# Design review of a nanobody against a Streptomycetaceae DUF3224 protein

Target, a DUF3224 domain-containing protein: MNRHVTGTFTFASWEENTSAEAEGGAKLGRASVANTFTGAVEAAGAVEYALVYTSPTEGVFCGYEHLTGSVEGRAGAFVIEHRGRFSGDTVHCALTVVPGSGSGELAGITGGGSFIARQGEPTTTYALDYHLG

Starting nanobody (VHH): DVQLVESGGGVVQPGGSLRLSCVASGYDSWGVQYGWYRQAPGKEREKVAHIAGMFRAFYADSAKGRFTISRDESKNTVYLQMNSLRPEDTAAYYCRAYDSSTNVYYWGQGTLVTVSS

This is the structural model for those sequences.
């Protein structure tokens, strides 16, 4: 079963620290973020990011997000990889379901998706293409 | 030494709009997170809006749909656009900066917003 679905998420907390930096150079950070997903995905998310800032408004990031809740009413948990960049006022992120990470009614879930976020938006819209079963 | 100076407060009728500005100086702001907080008389200071890493914005339920936080890096300025103002929005509004390199918080002196008919 292949599905294309959408929804939104917001963050409830964002804790960020600098891991390494050089004066005038790139800055490596890490962030622990709690997200709330709504729409086709109804879940609590916990993501751990590694971030590289190449300027105040430019950089790249990656991380893994553990989601607990449901996808289109199927209860369980799974992990998605985030890989993206931010530039100017916009974020582009590719999402990949980690194979083997699903549990409960989401056992065997695979897929991928994306989000684009813009400065000032109260929520972020995501798209997910997933396969189950 | 980081300094934050708020401006743009004033008296406005219900349904009106104001744009608050917070000019930051005294540092290069790589990775700095900005927020707007408010404190009404006799109440605790509360978060209104916050720009986290990767431009992600948070809004308190009372602000969602009416207020917009934004940042202009070229002017070292953070804005709070407040629309559809209500009497319960009356408060002193404070800019806060968090520097993730030093884990230090900085506060502005505040700007007063009064919403009354």
């Amino acid at each position: 079963m292949n599905r294309h679905v959408t929804g939104t998420f917001t963050f409830a907390s964002w804790e960020e620290n600098t891991s390494a930096e050089a004066e005038g150079g790139a800055k490596l950070g890490r962030a622990s973020v709690a997200n709330t997903f709504t729409g086709a995905v109804e879940a609590a998310g916990a993501v751990e990011y590694a971030l590289v800032y190449t300027s105040p408004t430019e950089g790249v990031f990656c991380g893994y997000e553990h989601l607990t809740g449901s996808v289109e009413g199927r209860a369980g948990a799974f992990v998605i990889e985030h890989r993206g960049r931010f530039s100017g006022d916009t974020v582009h992120c590719a999402l990949t379901v980690v194979p083997g990470s699903g549990s409960g009614e989401l056992a065997g879930i695979t897929g991928g998706g994306s989000f684009i976020a813009r400065q000032g938006e109260p929520t972020t819209t995501y798209a997910l293409d997933y396969h189950l079963g | 030494d980081v300094q934050l100076v708020e401006s743009g407060g004033g008296v406005v009728q219900p349904g009106g709009s104001l744009r608050l500005s917070c000019v930051a100086s005294g540092y290069d702001s790589w990775g700095v997170q900005y927020g707007w907080y408010r404190q009404a008389p006799g109440k605790e200071r509360e978060k209104v809006a916050h720009i986290a890493g990767m431009f992600r914005a948070f809004y308190a339920d009372s602000a969602k749909g009416r207020f917009t936080i934004s940042r202009d890096e070229s002017k070292n300025t953070v804005y709070l656009q407040m629309n559809s103002l209500r009497p319960e929005d009356t408060a002193a509004y404070y800019c806060r900066a968090y520097d993730s390199s030093t884990n230090v918080y900085y506060w502005g002196q505040g700007t007063l917003v009064t919403v009354s008919s």

The site spanned several target strands and adjoining loops. The nanobody's CDR2 covered a hydrophobic patch around target Phe11, Trp14 and Phe86, CDR1 lay by target Lys27 and Pro56, and CDR3 met a polar stretch from target Glu16 to Glu21. Numbering is sequential along each chain and follows no antibody scheme.

Binding was never measured; all structures and outcomes here are computed predictions.

## 1. Trp30Tyr and Ala52Thr

When Trp30Tyr and Ala52Thr were introduced into the starting design, predicted binding improved. In CDR1, Tyr30 lost the backbone hydrogen bond to target Lys27 but lay against that residue and target Tyr53, Ser55 and Pro56. In CDR2, Thr52 touched target Phe11 and Trp14, as alanine had. Either side chain may have fitted better, and both were carried forward as the baseline, the best design so far.

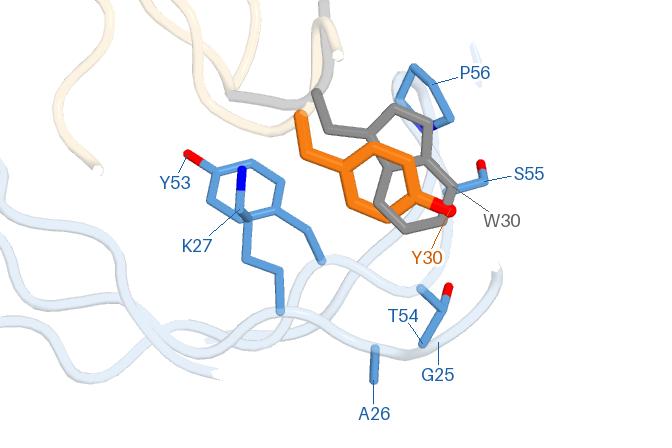
Trp30Tyr, with the old side chain gray, the new one orange, and target residues including Lys27, Tyr53 and Pro56 blue. Each close-up shows one of several predicted models, with close polar atoms joined by dashes; the text counts only contacts that most of the models share.

## 2. Tyr30Val, Tyr59Phe and Ser100Asp

With Tyr30Val, Tyr59Phe and Ser100Asp applied, predicted binding was reduced. Val30 kept tyrosine's neighbours, while Phe59 in CDR2, lacking a hydroxyl, lost the hydrogen bond to the target Gly120 backbone. In CDR3, Asp100 traded hydrogen bonds with target Thr18 for a salt bridge to target Lys27, but sat near target Glu16, where like charges may have repelled.

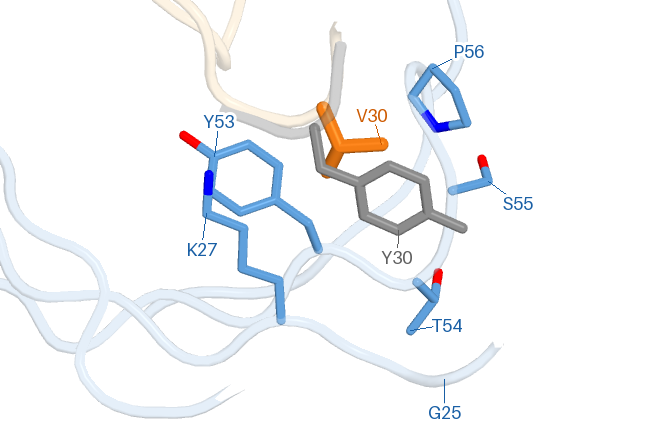
Tyr30Val beside target Lys27, Tyr53 and Pro56.

## 3. Asp28Phe, Gly31Asp and Ser101Ala

As for Asp28Phe, Gly31Asp and Ser101Ala, modelled binding suffered badly. In the baseline, Asp28 grazed target Lys27, Gly31 lay near target Glu16 and Tyr53, and Ser101 touched target Thr18. The variant could not be placed reliably, so repulsion between Asp31 and target Glu16 remained a conjecture.

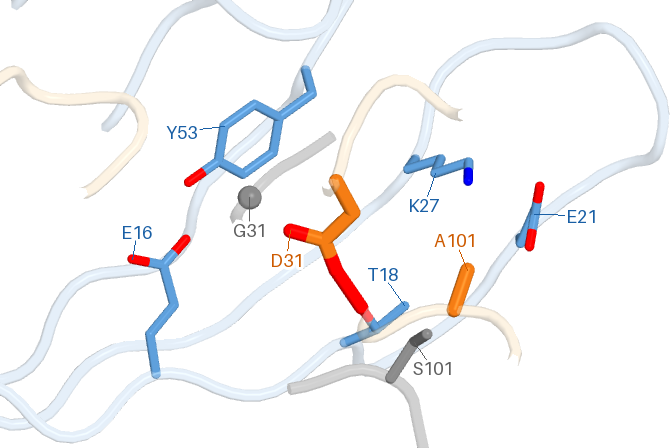
Gly31Asp and Ser101Ala with target Glu16, Thr18 and Tyr53.

## 4. His50Ser and Ala57Gly

When His50Ser and Ala57Gly entered the baseline, predicted binding held steady. Shortening these CDR2 side chains removed the contacts of His50 with target Phe11 and of Ala57 with target Gly120. Those contacts apparently mattered little or were offset by gains elsewhere. Neither replacement was kept.

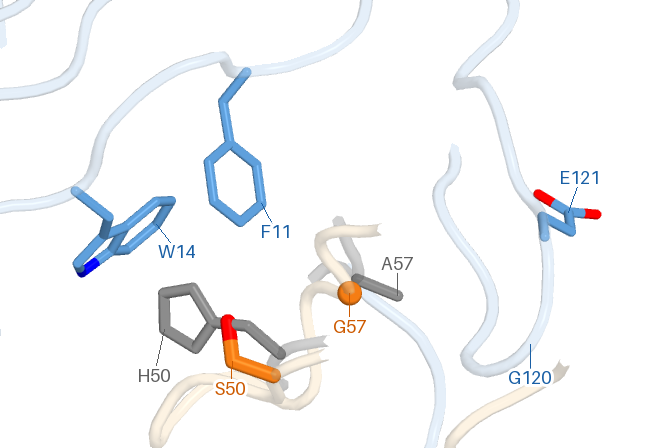
Ala57Gly and His50Ser with target Phe11, Trp14 and Gly120.

## 5. Tyr30Gly and Arg56Leu

With Tyr30Gly and Arg56Leu applied, predicted binding was maintained. Gly30 lost the ring's packing but made a backbone hydrogen bond to target Lys27. In CDR2, Leu56 gave up arginine's hydrogen bond to target Thr124 and sat among target Phe11, Trp14 and Val91. A better hydrophobic match there may have balanced the missing ring. The baseline was unchanged.

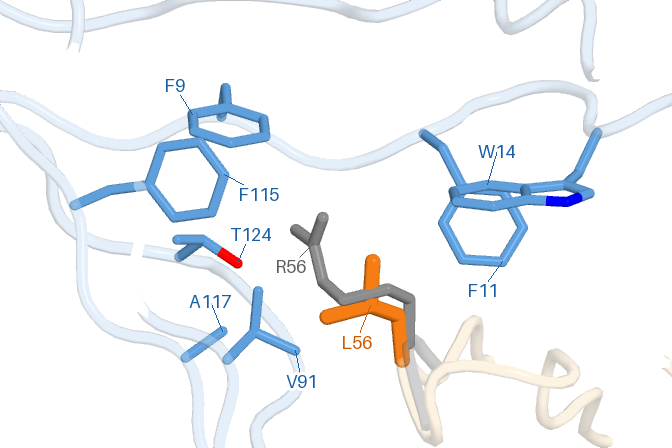
Arg56Leu among target Phe11, Trp14 and Val91.

## 6. Arg56His, Tyr98Ile and Asn103Ser

In the case of Arg56His, Tyr98Ile and Asn103Ser, computed binding suffered severely. Arg56 had reached across target Phe11, Trp14 and Ala117. In CDR3, Tyr98 had only brushed target Glu16, and Asn103 had hydrogen-bonded to target Asn17. No dependable complex emerged to show which change was responsible.

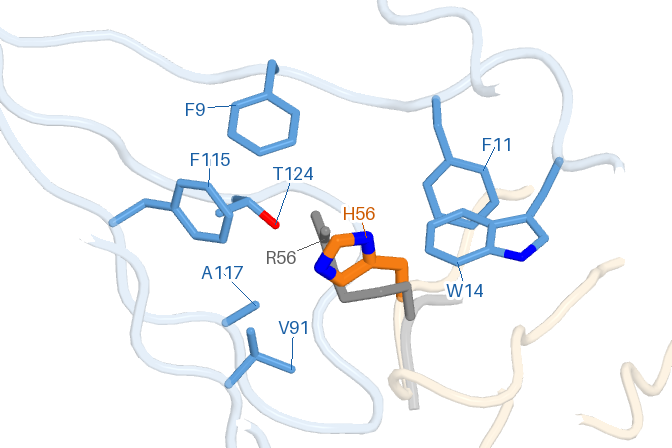
Arg56His with target Phe11, Trp14 and Thr124.

## 7. Gly31Phe and Arg56Trp

When Gly31Phe and Arg56Trp were introduced, predicted binding declined sharply. Both added bulky rings, one where glycine had approached target Glu16 and Tyr53, the other where flexible arginine had lain on target Phe11 and Trp14. Crowding was plausible, but the modelled arrangement was too uncertain to confirm it.

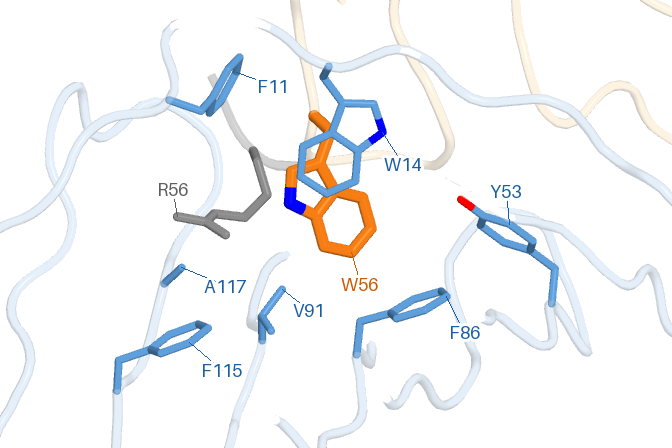
Arg56Trp with target Phe11, Trp14 and Phe115.

## 8. Thr52Ala and Phe55Gly

With Thr52Ala and Phe55Gly in place, binding was expected to stay about the same. Ala52 still touched target Phe11 and Trp14. Removing the CDR2 ring at 55 cost contacts with target Thr57, Phe86 and Gly88 and left only a glancing one with target Gln119, suggesting that the ring contributed little overall. The variant was not adopted.

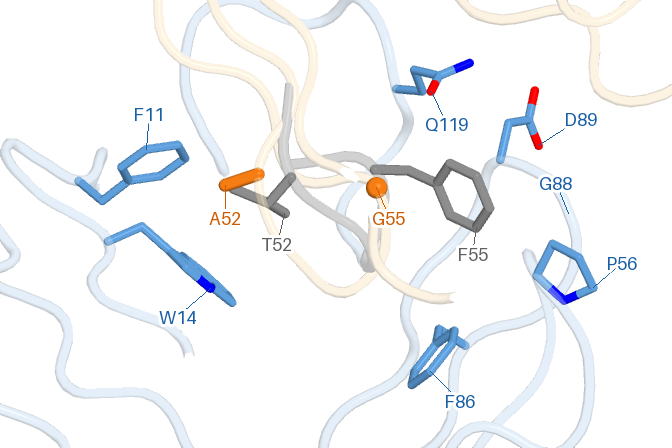
Phe55Gly and Thr52Ala with target Phe11, Trp14, Phe86 and Gln119.

## 9. Arg56Leu and Ser101Tyr

As for Arg56Leu and Ser101Tyr, predicted binding suffered greatly, and no trustworthy structure resulted. Leu56 had been tolerated on the target's hydrophobic patch in variant 5, albeit with a different partner. Suspicion therefore fell on Tyr101, possibly too large for serine's place against target Thr18.

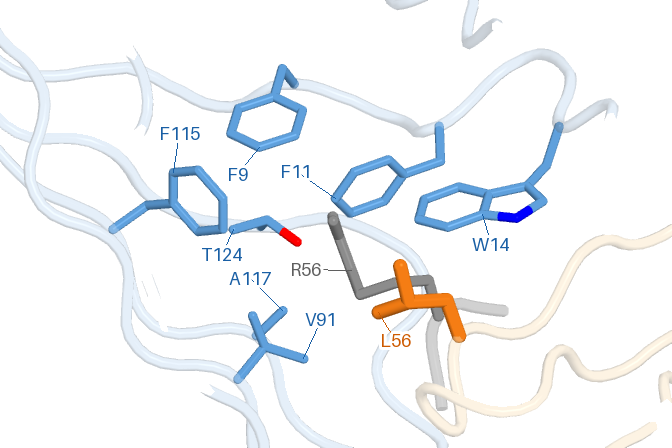
Arg56Leu with target Phe9, Phe11 and Trp14.

## 10. Thr52Leu and Ser101Tyr

When Thr52Leu and Ser101Tyr were introduced, modelled binding declined steeply, leaving the nanobody's position unresolved. This strengthened the case against Tyr101 without isolating it, since leucine might also have overfilled the space Thr52 occupied against target Phe11 and Trp14.

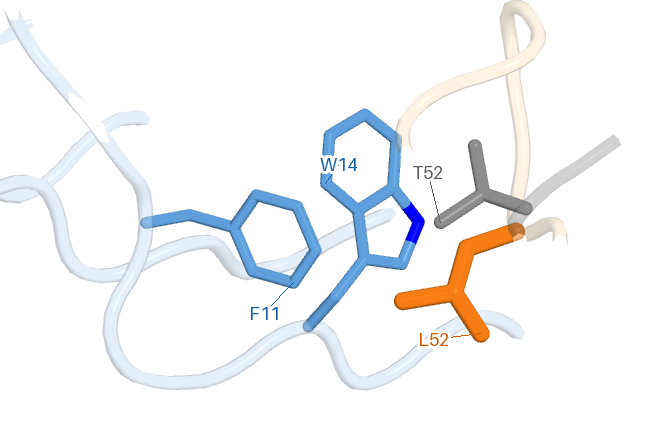
Thr52Leu beside target Phe11 and Trp14.

## 11. Asp28Val, Gly31Arg and Tyr59Thr

With Asp28Val, Gly31Arg and Tyr59Thr applied, predicted binding was greatly reduced. CDR1 lost a negative charge near target Lys27 and gained a long, positive side chain at 31. CDR2 lost the tyrosine that had reached target Gly120 and Pro122. Without a credible complex, these possible causes could not be separated.

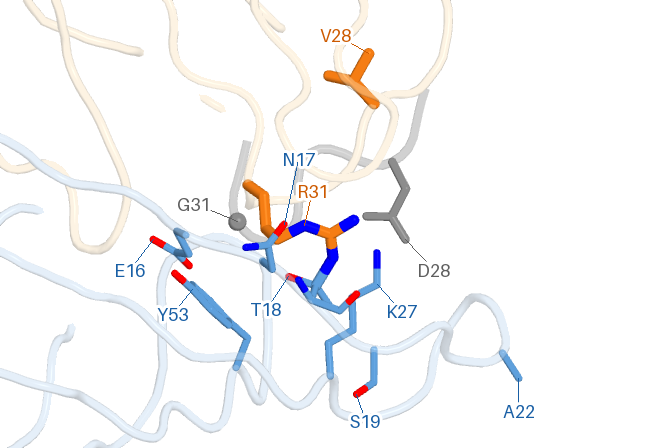
Gly31Arg and Asp28Val with target Glu16, Lys27 and Tyr53.

## 12. Phe55Gly and Ala57Phe

In the case of Phe55Gly and Ala57Phe, predicted binding improved. Where Ala57 had touched only target Gly120, Phe57 rested on target Ala117, Glu121 and Thr123, and its backbone hydrogen-bonded to target Thr10. Gly55 shed most of the old ring's contacts, while framework Ile69 gained a backbone hydrogen bond with target Gly120. Variant 8 had included Gly55 without benefit, which pointed to Phe57 or to the combination. Both joined the baseline.

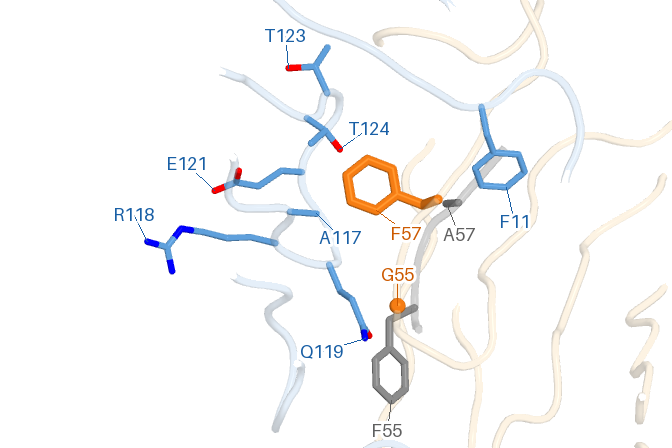
Ala57Phe and Phe55Gly with target Ala117, Gln119, Glu121 and Thr123.

## 13. Phe57Leu and Ser101Gly

When Phe57Leu and Ser101Gly entered the new baseline, computed binding declined. Both positions kept their backbone hydrogen bonds. However, Leu57 lost the ring's packing on target Ala117, Glu121 and Thr123, and Gly101 lost the hydroxyl's bonds to target Thr18, Glu21 and Lys27. Either loss could explain the result.

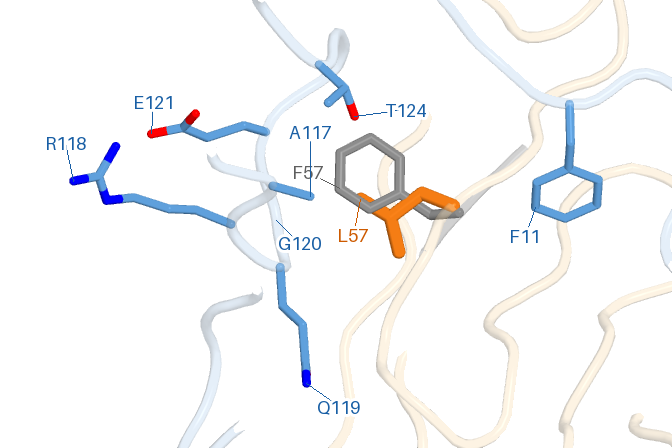
Phe57Leu with target Ala117, Arg118 and Glu121.

## 14. Tyr30Trp, Gly31Ser and Phe58Gly

With Tyr30Trp, Gly31Ser and Phe58Gly applied, predicted binding was much reduced, and the nanobody shifted on the target. Trp30 retained most of tyrosine's contacts, but Ser31 lost glycine's backbone hydrogen bond with target Pro56, and Gly58 in CDR2 scarcely reached target Phe11. Glycine at 31 may have allowed a close approach that even serine hindered.

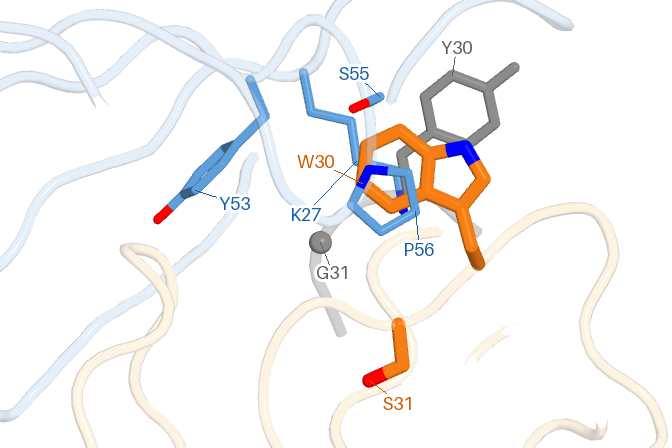
Tyr30Trp and Gly31Ser by target Lys27, Tyr53 and Pro56, with the old binder superimposed on the new pose.

## 15. Tyr30Ser and Thr52Ala

As for Tyr30Ser and Thr52Ala, modelled binding suffered heavily. Ser30 kept the backbone bond to target Lys27 but lost all packing there and along target Tyr53 to Pro56, whereas Ala52 kept threonine's neighbours. The missing ring was the more visible change, yet variant 5 had tolerated its removal, so any need for it presumably depended on the surrounding sequence.

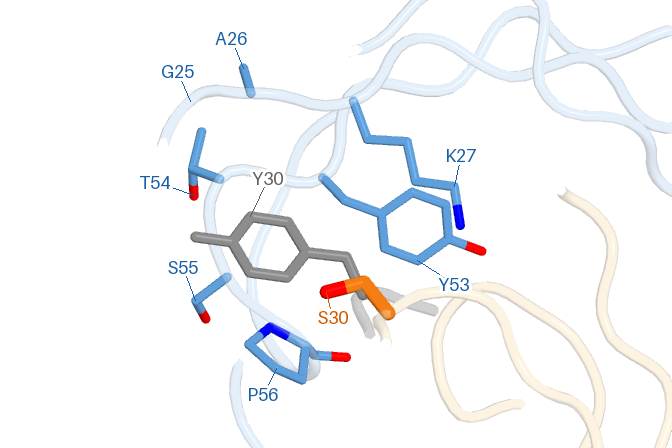
Tyr30Ser beside target Lys27, Tyr53 and Pro56.

## 16. Gly31Ala, Thr52Tyr and Tyr59Asn

When Gly31Ala, Thr52Tyr and Tyr59Asn were introduced, predicted binding fell sharply. Ala31 lost the backbone bond with target Pro56, and Asn59 no longer reached target Glu121 or Pro122. Tyr52 stayed on target Phe11 and Trp14, but the nanobody moved, perhaps to accommodate the added bulk at 31 or 52.

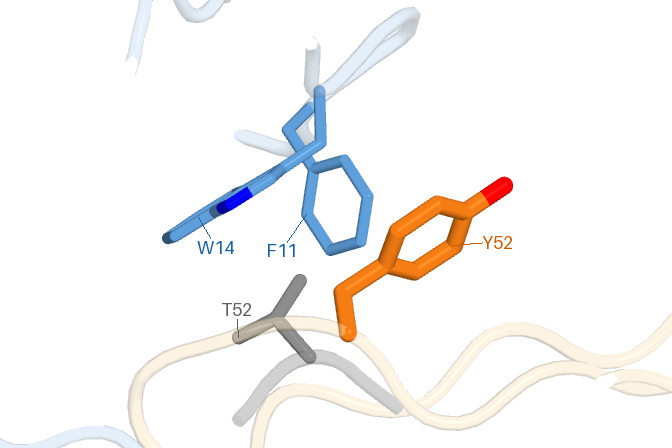
Thr52Tyr beside target Phe11 and Trp14.

## 17. His50Tyr, Met54Ile and Ser100Gln

With His50Tyr, Met54Ile and Ser100Gln applied, computed binding was far weaker. Tyr50 still touched target Phe11, and Ile54 remained on the hydrophobic patch, exchanging target Tyr49 for target Tyr53. Gln100 hydrogen-bonded to target Glu16 instead of target Thr18. Branched isoleucine may have fitted less well than methionine, but these modest changes did not explain so large a decline.

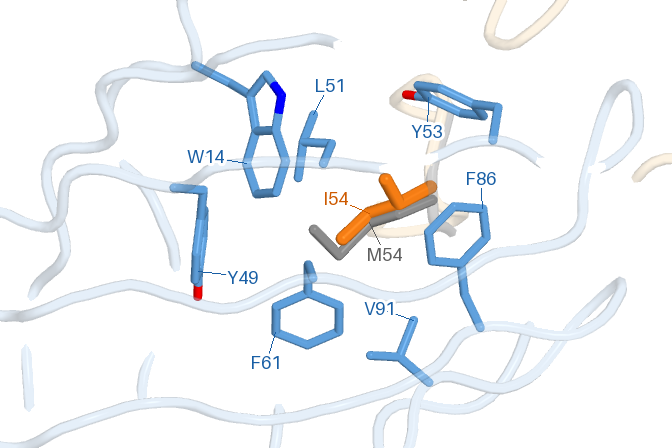
Met54Ile among target Trp14, Leu51, Phe61 and Phe86.

## 18. Arg56Met, Phe58Asn and Tyr59Phe

In the case of Arg56Met, Phe58Asn and Tyr59Phe, predicted binding improved. Met56 gave up hydrogen bonds to target Asn35 and Tyr49, kept target Phe9, Phe11, Trp14 and Phe115, and added target Val91 and Ala117. A flexible, neutral chain plausibly filled this pocket without the cost of burying a charge. Asn58 stayed against target Phe11 and gained a hydrogen bond to its backbone, while Phe59 lost its bond to target Glu121 and only skimmed that loop. All three were carried forward, their separate contributions unknown.

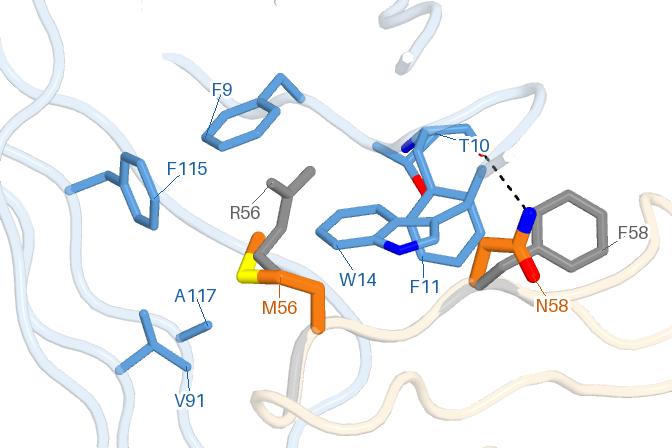
Arg56Met and Phe58Asn with target Phe9, Phe11, Trp14 and Phe115.

## The resulting design

Variant 18 was the best overall, with predicted binding far better than at the start. It carried Trp30Tyr, Ala52Thr, Phe55Gly, Arg56Met, Ala57Phe, Phe58Asn and Tyr59Phe.

Final nanobody: DVQLVESGGGVVQPGGSLRLSCVASGYDSYGVQYGWYRQAPGKEREKVAHITGMGMFNFADSAKGRFTISRDESKNTVYLQMNSLRPEDTAAYYCRAYDSSTNVYYWGQGTLVTVSS

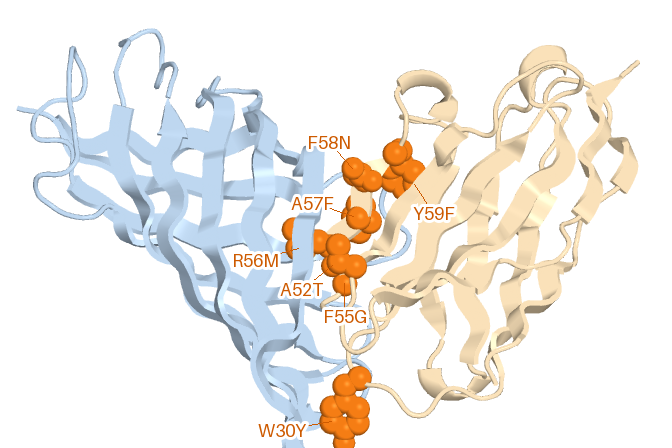
The final complex, with the target pale blue, the binder pale orange, and side chains changed from the start as orange spheres.

## What the target wants from a binder

The predictions favored a hydrophobic CDR2 core, with flexible methionines at 54 and 56 among the target's aromatic rings and a compact threonine at 52. Beside it, they favored Phe57 against target Glu121 and Thr123, paired with Gly55, and Asn58 bonding to the target Phe11 backbone. Framework residues 68 to 71 extended the interface along the target loop around Gly120.

On the flanks, they favored Tyr30 against target Lys27 and Tyr53 to Pro56, glycine at 31, and small hydroxyl-bearing side chains at 100 and 101 to bond with target Thr18.

The clearest predicted risk was replacing Gly31, since every variant that did so fared far worse. Tyrosine at 101, bulk at 52 and rings at 56 also accompanied large predicted losses. Because every variant combined replacements, each of these preferences remains an inference.